User: The target is DNA-directed RNA polymerase subunit Rpo11 from Nitrososphaerota.

Target sequence: MNAQIIKSSTKETSISLKGSDIGTLYIVQHELLKDHQVDFAGVILRHPLTNEYWMRVNAKSSPIKEIVKATDSAIEFAGQMKQLIHSKFKGV

Starting minibinder sequence: SKTLKEAYAENKKNGEALVAAVEANDGDDDDDEKVKKAKKKFNESLTVVMKFLEEVEEEAESS

A model of the two together, with the target as the first chain:
């Protein structure tokens, strides 16, 4: 997997994700849309053979800050789930 | 996980640095060397974070 900013302006950022699972991108999109500062978050399949996706984010303040915030929320949730799974197996 | 926490902290730091670099150059100047460097670091740490998130989601799906 490789993630990189394709385009970034004051109110719009587009990210290319190559070799990624689209389900992961939908989770980040979902977290983005929770914030009222985010006007748009969409995932586009660019190249089906390489699993290249683009995510476009428009925000009132900073799309970069909103992306960091959304990944933080997703990572904190993922960390809690991983810890819960570990605790569940240890308890047997 | 401590590893997840470390990946997040690095990407958050790089994201803040990228925003600061863009603001110091009156916007989105892709030709500025400070902006280019901050963008590269953000891309690298974002890739690590996205790999981590993808792995946990795959584990959750198989649970």
């Amino acid at each position: 997997m490789n993630a990189q900013i394709i385009k970034s302006s004051t109110k719009e950022t587009s990210i290319s994700l190559k070799g990624s699972d689209i389900g992961t991108l939908y989770i980040v999109q979902h977290e983005l849309l929770k914030d009222h500062q985010v006007d748009f978050a969409g995932v586009i399949l660019r190249h089906p053979l390489t699993n290249e996706y683009w995510m476009r984010v428009n925000a009132k303040s900073s799309p970069i800050k909103e992306i960091v915030k959304a990944t933080d929320s997703a990572i904190e949730f993922a960390g809690q789930m991983k810890q819960l799974i570990h605790s569940k197996f240890k308890g047997v | 996980s401590k590893t997840l926490k470390e990946a997040y902290a690095e990407n958050k730091k790089n994201g803040e640095a990228l925003v600061a670099a863009v603001e110091a150059n009156d916007g989105d100047d892709d030709d500025d060397e400070k902006v280019k460097k901050a963008k590269k670091k953000f891309n690298e740490s974002l890739t690590v974070v996205m790999k981590f998130l993808e792995e946990v989601e795959e584990e959750a799906e198989s649970s």

Advisor: Every structure and binding outcome discussed here is a computational prediction, and none comes from an assay.

User: What does p.Glu54Lys do in the binder's second helix?

Advisor: It is predicted to be neutral, so the starting design stays. Glu54 lies against target Met1 and Asp21 and hydrogen-bonds to the Asp21 backbone. Lysine gives up that bond and touches target Met1 and Ser20, which suggests that neither the bond nor the negative charge is essential.

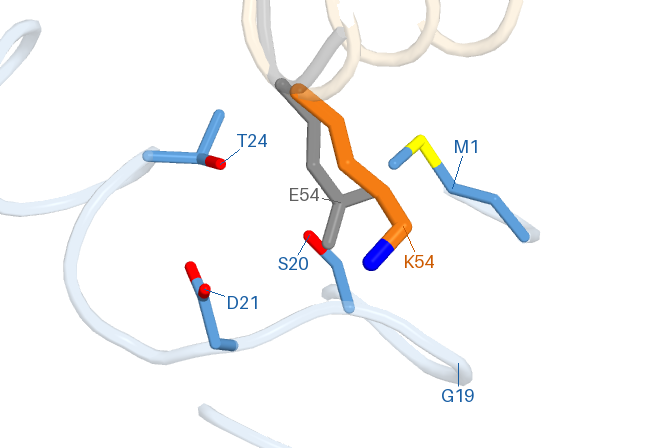
Binder p.Glu54Lys near target Met1, Ser20 and Asp21, with the old side chain gray, the new one orange and target residues blue. Here and below, any dashes link polar atoms that lie close in one sampled model; the text follows the consensus of the predictions, so the two can differ.

User: What about p.Met50Leu in the same helix?

Advisor: This candidate is also predicted to be neutral and is not kept. Met50 reaches target Met1, Leu17 and Val28. Leucine retains only Met1, but it is still a sizeable hydrophobic side chain, which may be enough.

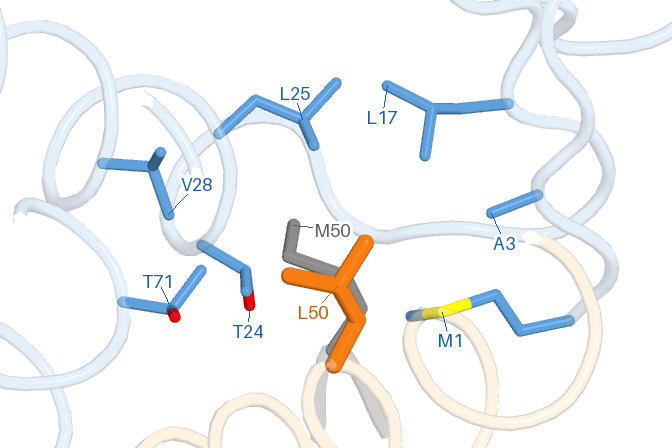
Binder p.Met50Leu with target Met1, Leu17 and Val28.

User: How does p.Tyr8Arg in the first helix fare?

Advisor: It is predicted to strengthen binding greatly, and this candidate becomes the best design so far. Tyrosine rests against target Asp72 and Ile75. Arginine keeps both contacts and forms salt bridges with target Asp72 and Glu76. These acids sit about one helical turn apart, so a long, positively charged side chain can reach both, which probably explains the gain.

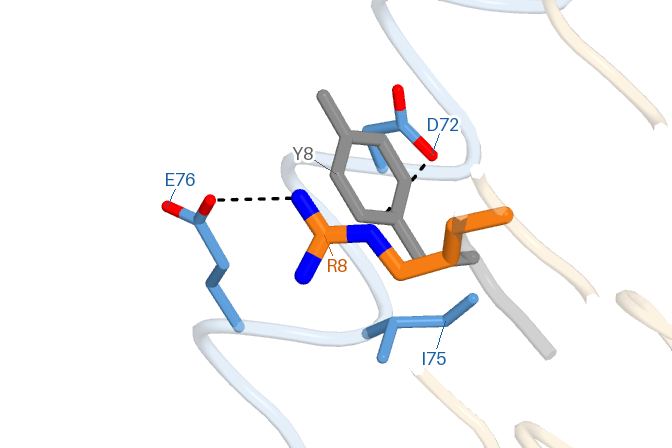
Binder p.Tyr8Arg with target Asp72, Ile75 and Glu76.

User: With binder Arg8 in place, what does p.Met50Tyr do?

Advisor: The predicted effect is neutral, and methionine stays. Tyrosine keeps the contacts with target Met1, Leu17 and Val28, adds Leu25, and hydrogen-bonds to Thr71. The site appears to have room for a ring without rewarding the extra contacts.

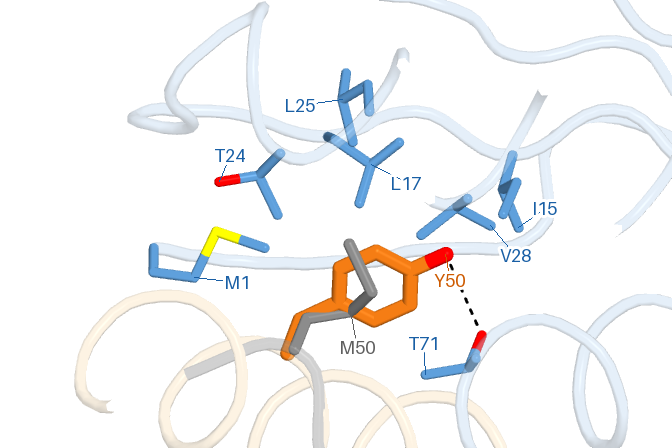
Binder p.Met50Tyr among target Met1, Leu17, Leu25, Val28 and Thr71.

User: And p.Lys12Trp in the first helix?

Advisor: Predicted binding is essentially unchanged, so lysine remains. Both side chains touch target Val68, and tryptophan also meets Lys69 and donates a hydrogen bond to Asp72. The contacts do not show why these additions bring no advantage.

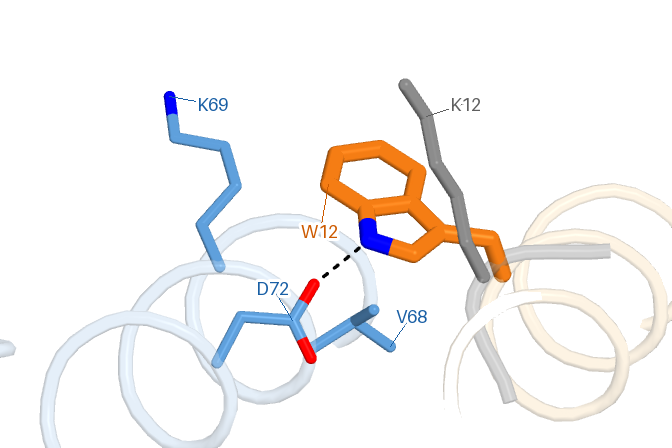
Binder p.Lys12Trp beside target Val68, Lys69 and Asp72.

User: What happens with p.Asn43Met in the second helix?

Advisor: The mutation is predicted to be deleterious and is dropped. Asn43 touches target Gln4 and hydrogen-bonds to the backbone of Ile5, in a strand. Methionine spreads over target Ala3, Gln4, Ile5 and Ile15 but loses that bond. Binder Thr47 also loses its bond to target Ala3, and binder Phe42 and Leu46 each give up a contact. This strand seems to prefer a polar partner for its backbone over more hydrophobic surface.

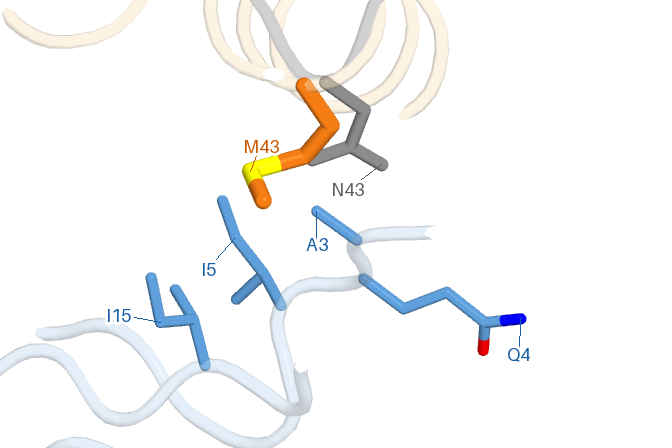
Binder p.Asn43Met with target Ala3, Gln4, Ile5 and Ile15.

User: What if p.Arg8Gly and p.Asn43Met come together?

Advisor: The pair is predicted to weaken binding, and neither is kept. Glycine removes the salt bridges to target Asp72 and Glu76, while methionine again forfeits the bond to the target Ile5 backbone. Both losses plausibly matter, but p.Asn43Met is already unfavorable alone, so glycine's share is unclear.

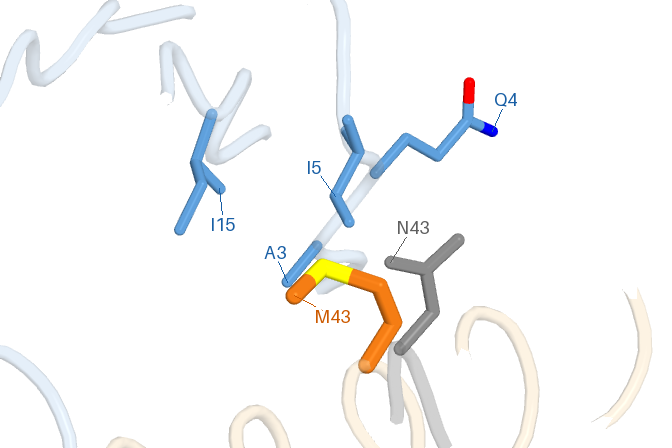
Binder p.Asn43Met, one mutation of the pair, with target Ala3, Gln4, Ile5 and Ile15.

User: How does p.Met50Ser compare with the best design so far?

Advisor: It is predicted to be strongly deleterious, so Met50 stays. Serine touches target Met1 but no longer reaches Leu17 or Val28. Leucine loses the same contacts without penalty, so they cannot be the whole explanation. More likely, this position needs the nonpolar bulk that methionine, leucine and tyrosine share and that small, polar serine lacks.

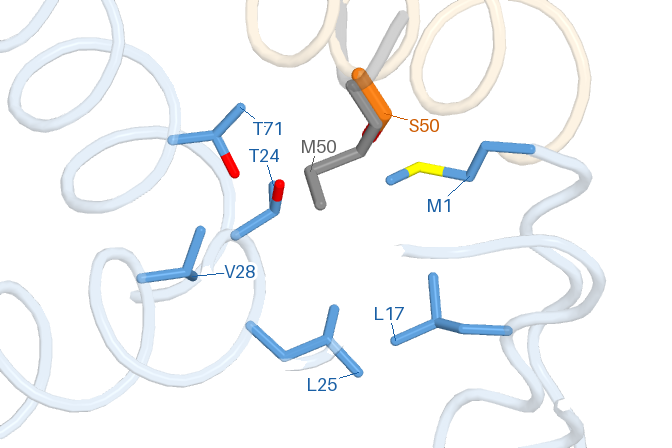
Binder p.Met50Ser with target Met1, Leu17 and Val28.

User: What does p.Val49Phe do, one position earlier?

Advisor: It is predicted to weaken binding and is set aside. Valine touches target Ile75, and phenylalanine extends to Thr71 and Asp72 as well. Meanwhile binder Arg8 loses contact with target Ile75, and binder Met50 with target Leu17, so the ring may be crowding its neighbors.

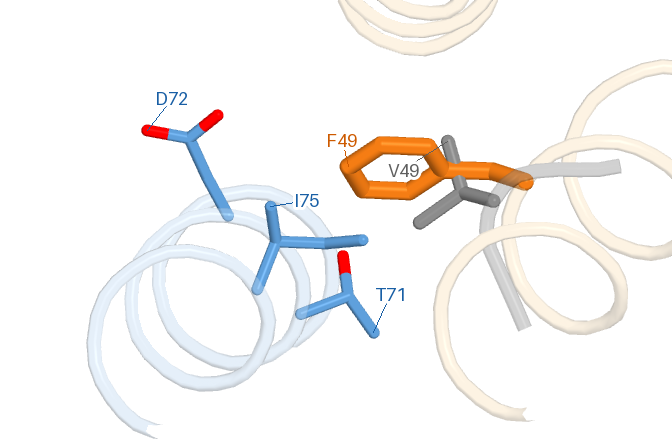
Binder p.Val49Phe beside target Thr71, Asp72 and Ile75.

User: And p.Gly27Thr in the binder's loop, combined with p.Glu54Tyr?

Advisor: Together they are predicted to be neutral, and neither carries forward. Gly27 grazes target Ser8, Ser9 and Thr10, whereas threonine finds no lasting partner. Tyrosine keeps target Met1 but loses the bond to the Asp21 backbone, which again looks dispensable.

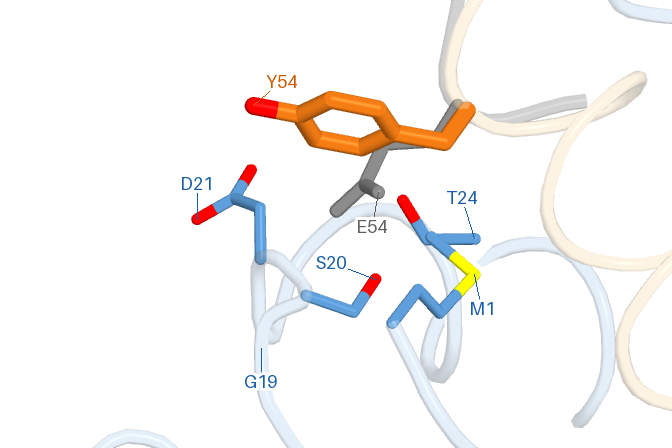
Binder p.Glu54Tyr near target Met1, Ser20 and Asp21.

User: What about p.Lys51Met in the second helix?

Advisor: No real change in binding is predicted, and the candidate is not kept. Either side chain lies against target Met1, so simply removing the positive charge appears to make little difference.

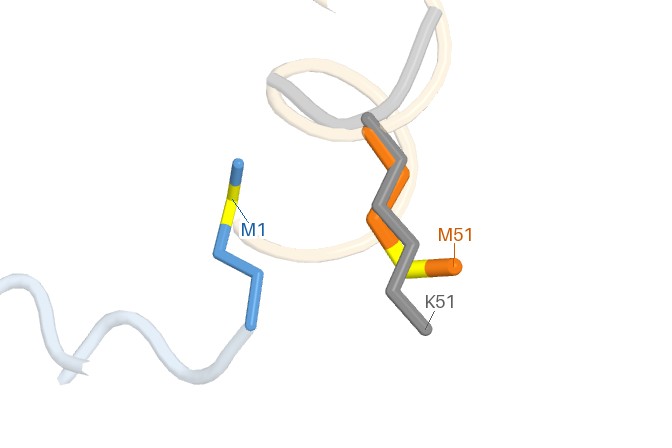
Binder p.Lys51Met beside target Met1.

User: How do p.Lys51Asp and p.Glu57Leu fare together in that helix?

Advisor: The combination is predicted to be beneficial and becomes the best design so far. Asp51 replaces lysine's packing against target Met1 with a hydrogen bond to its backbone. Glu57 hydrogen-bonds to target Thr24 and touches Ile27, but sits close to the negative charge of Asp21. Leucine removes that likely repulsion and nestles against target Thr24, Ile27 and Ala78. Either mutation could contribute, and this candidate does not separate them.

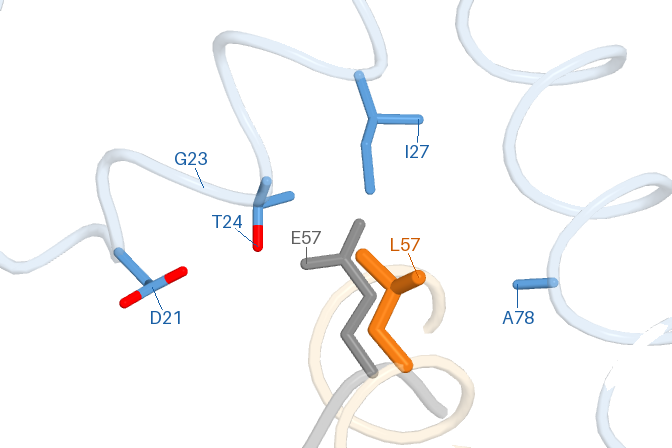
Binder p.Glu57Leu with target Asp21, Thr24, Ile27 and Ala78.

User: On that background, what does p.Thr47Ser do?

Advisor: It is predicted to be neutral, and threonine stays. Serine preserves the hydrogen bond from the second helix to the target Ala3 backbone but loses contact with Met1. Threonine's methyl group therefore seems to add little.

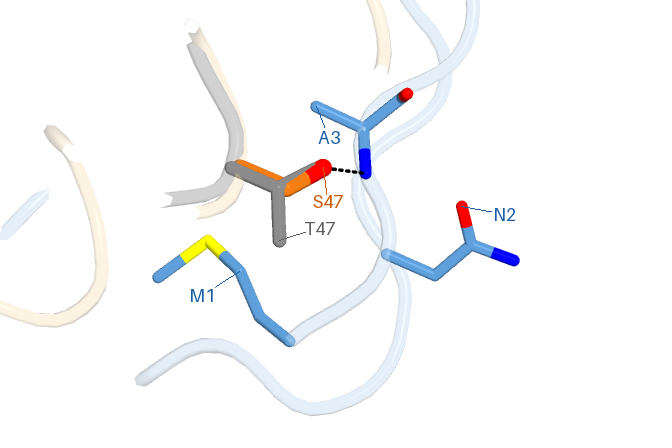
Binder p.Thr47Ser with target Met1, Asn2 and Ala3.

User: And p.Asp29Glu in the loop?

Advisor: The prediction is again neutral, so Asp29 remains. Aspartate hydrogen-bonds to the backbone of target Ser8, while the longer glutamate makes no persistent contact. That bond apparently carries little weight.

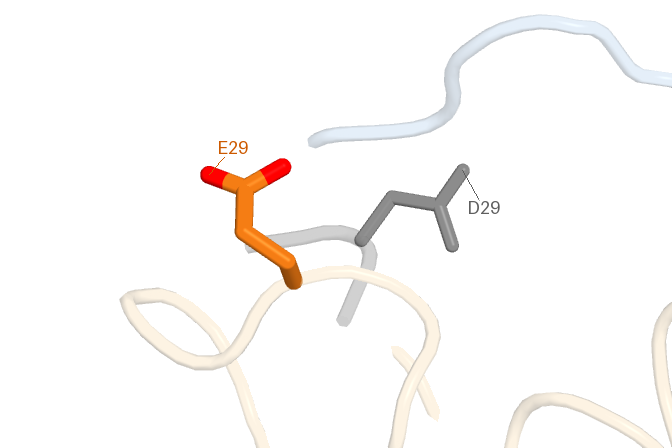
Binder p.Asp29Glu, with the old binder overlaid on the new pose and no target residue close enough to draw.

User: What is the effect of p.Asp51Phe?

Advisor: Binding is predicted to stay about the same, and aspartate is retained. Phenylalanine loses the bond to the target Met1 backbone and only brushes that residue. This tolerance hints that binder Leu57 matters more in the earlier pair, although p.Glu57Leu is not assessed alone.

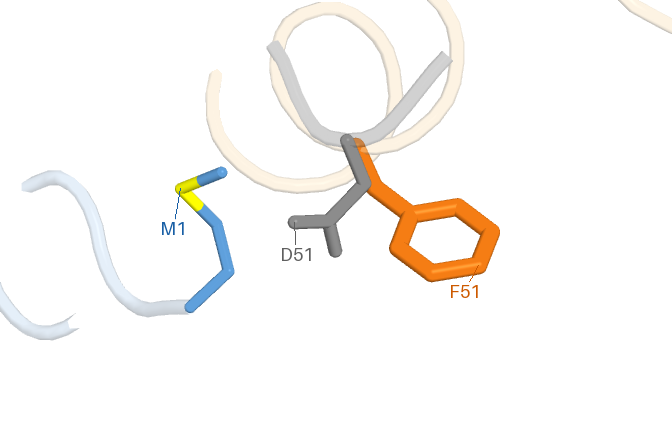
Binder p.Asp51Phe beside target Met1.

User: What about p.Gly27Gln in the loop with p.Leu53Tyr in the second helix?

Advisor: This pair is predicted to be neutral and is not adopted. Glutamine loses glycine's faint contact with target Ser9 and Thr10. Tyrosine keeps leucine's partners, target Thr24, Ala74 and Ile75, adds Ile27, Val28 and Ala78, and bonds to the Thr24 backbone. Nearby contacts shift, with binder Met50 losing target Val28 and binder Thr47 losing target Met1, so gains and losses may cancel.

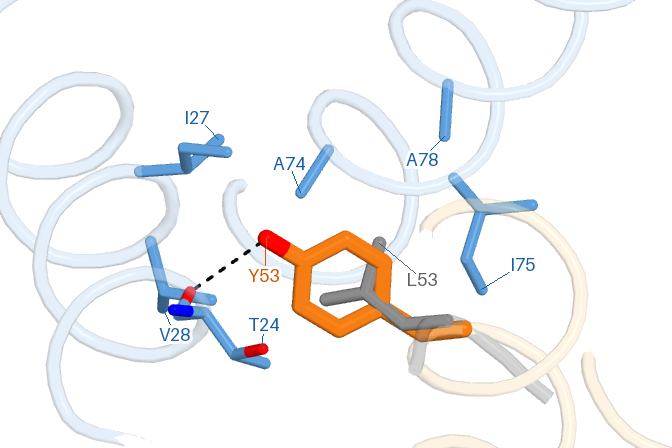
Binder p.Leu53Tyr among target Thr24, Ile27, Val28, Ala74, Ile75 and Ala78.

User: How does p.Asp28Thr in the loop fare?

Advisor: It is predicted to strengthen binding, making this candidate the best design so far. Both aspartate and threonine merely skim target Ser8, so direct contact does not explain the gain. The backbone of neighboring binder Gly27 acquires a hydrogen bond to target Thr10, suggesting that threonine helps the loop settle against the target.

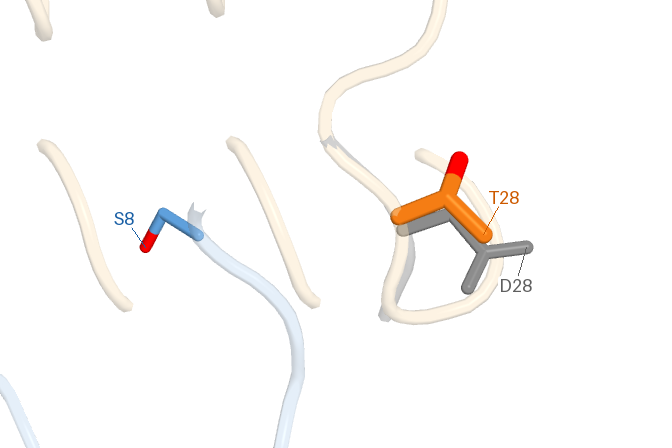
Binder p.Asp28Thr near target Ser8.

User: What does p.Val56Glu do in the second helix?

Advisor: Its predicted effect is neutral, and valine stays. Glutamate exchanges valine's contact with target Ala78 for a salt bridge to Lys82. The charge pair may be worth about as much as the nonpolar packing it replaces.

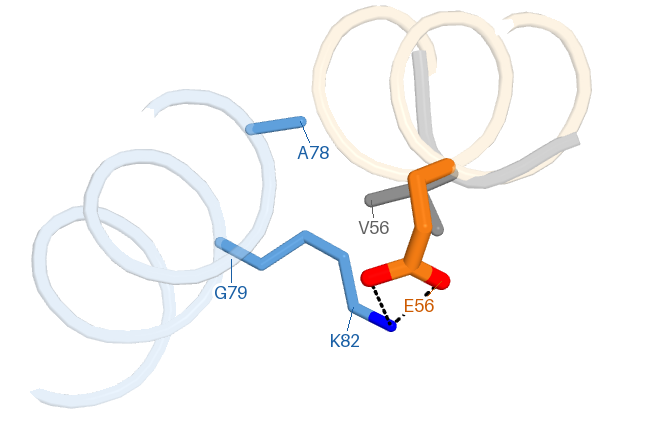
Binder p.Val56Glu with target Ala78, Gly79 and Lys82.

User: And p.Gly15Ala in the first helix?

Advisor: This mutation is predicted to be neutral and is not kept. Glycine hardly reaches target Ile64, and alanine makes only glancing contact with Ile64 and Val68. Binder Lys12 also loses target Val68, so the added methyl group seems to bring no net packing.

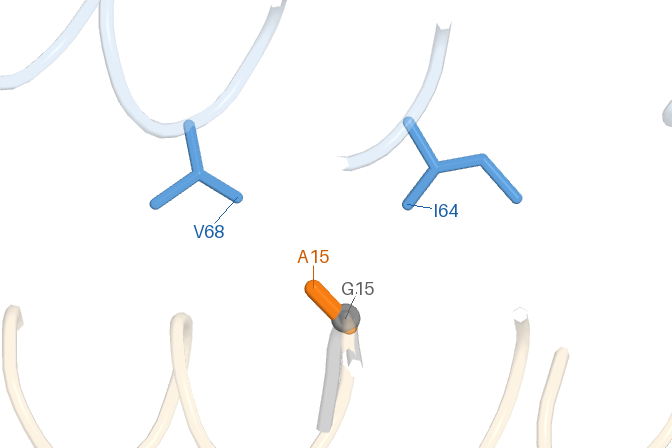
Binder p.Gly15Ala near target Ile64 and Val68.

User: Which design is best overall?

Advisor: It is the one carrying p.Tyr8Arg, p.Asp28Thr, p.Lys51Asp and p.Glu57Leu. It is predicted to bind far better than the starting design, and its interface is modelled with confidence.

Its sequence is: SKTLKEARAENKKNGEALVAAVEANDGTDDDDEKVKKAKKKFNESLTVVMDFLEEVLEEAESS

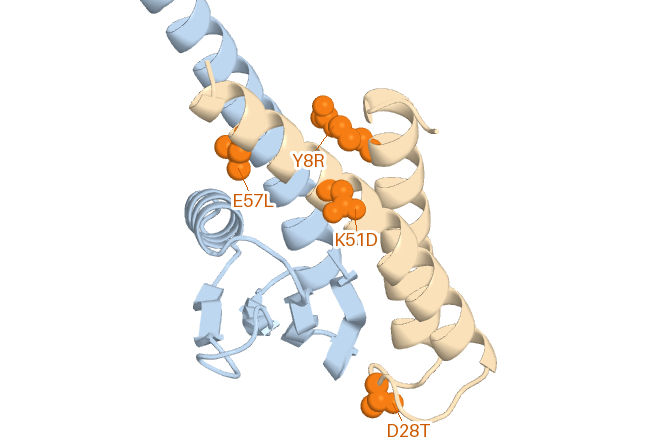
The whole final complex, with the target pale blue, the binder pale orange and side chains that differ from the start as orange spheres.

User: What does this target want from a binder?

Advisor: The predictions most clearly favor arginine at binder position 8, paired with target Asp72 and Glu76. They also favor nonpolar bulk along the second helix. Position 50 accepts methionine, leucine or tyrosine, and Leu53 covers target Thr24, Ala74 and Ile75. Binder Leu57, favored together with Asp51, puts a hydrophobic side chain where an acid would approach target Asp21.

Along the target's first strand and the loop after it, the predictions favor hydrogen bonds. Binder Asn43 bonds to the target Ile5 backbone, a hydroxyl at binder position 47 bonds to the target Ala3 backbone, and the binder loop containing Thr28 bonds to target Thr10. Binder Leu4, Leu18, Val19, Phe42 and Leu46 supply further hydrophobic packing, though no candidate tests them.

The changes to avoid are a small polar residue at binder position 50, a bulky ring at 49, methionine at 43 and, probably, loss of the positive charge at 8. Binder positions 12, 15, 29, 51, 54 and 56 tolerate the alternatives tried, and extra contacts alone do not reliably strengthen predicted binding.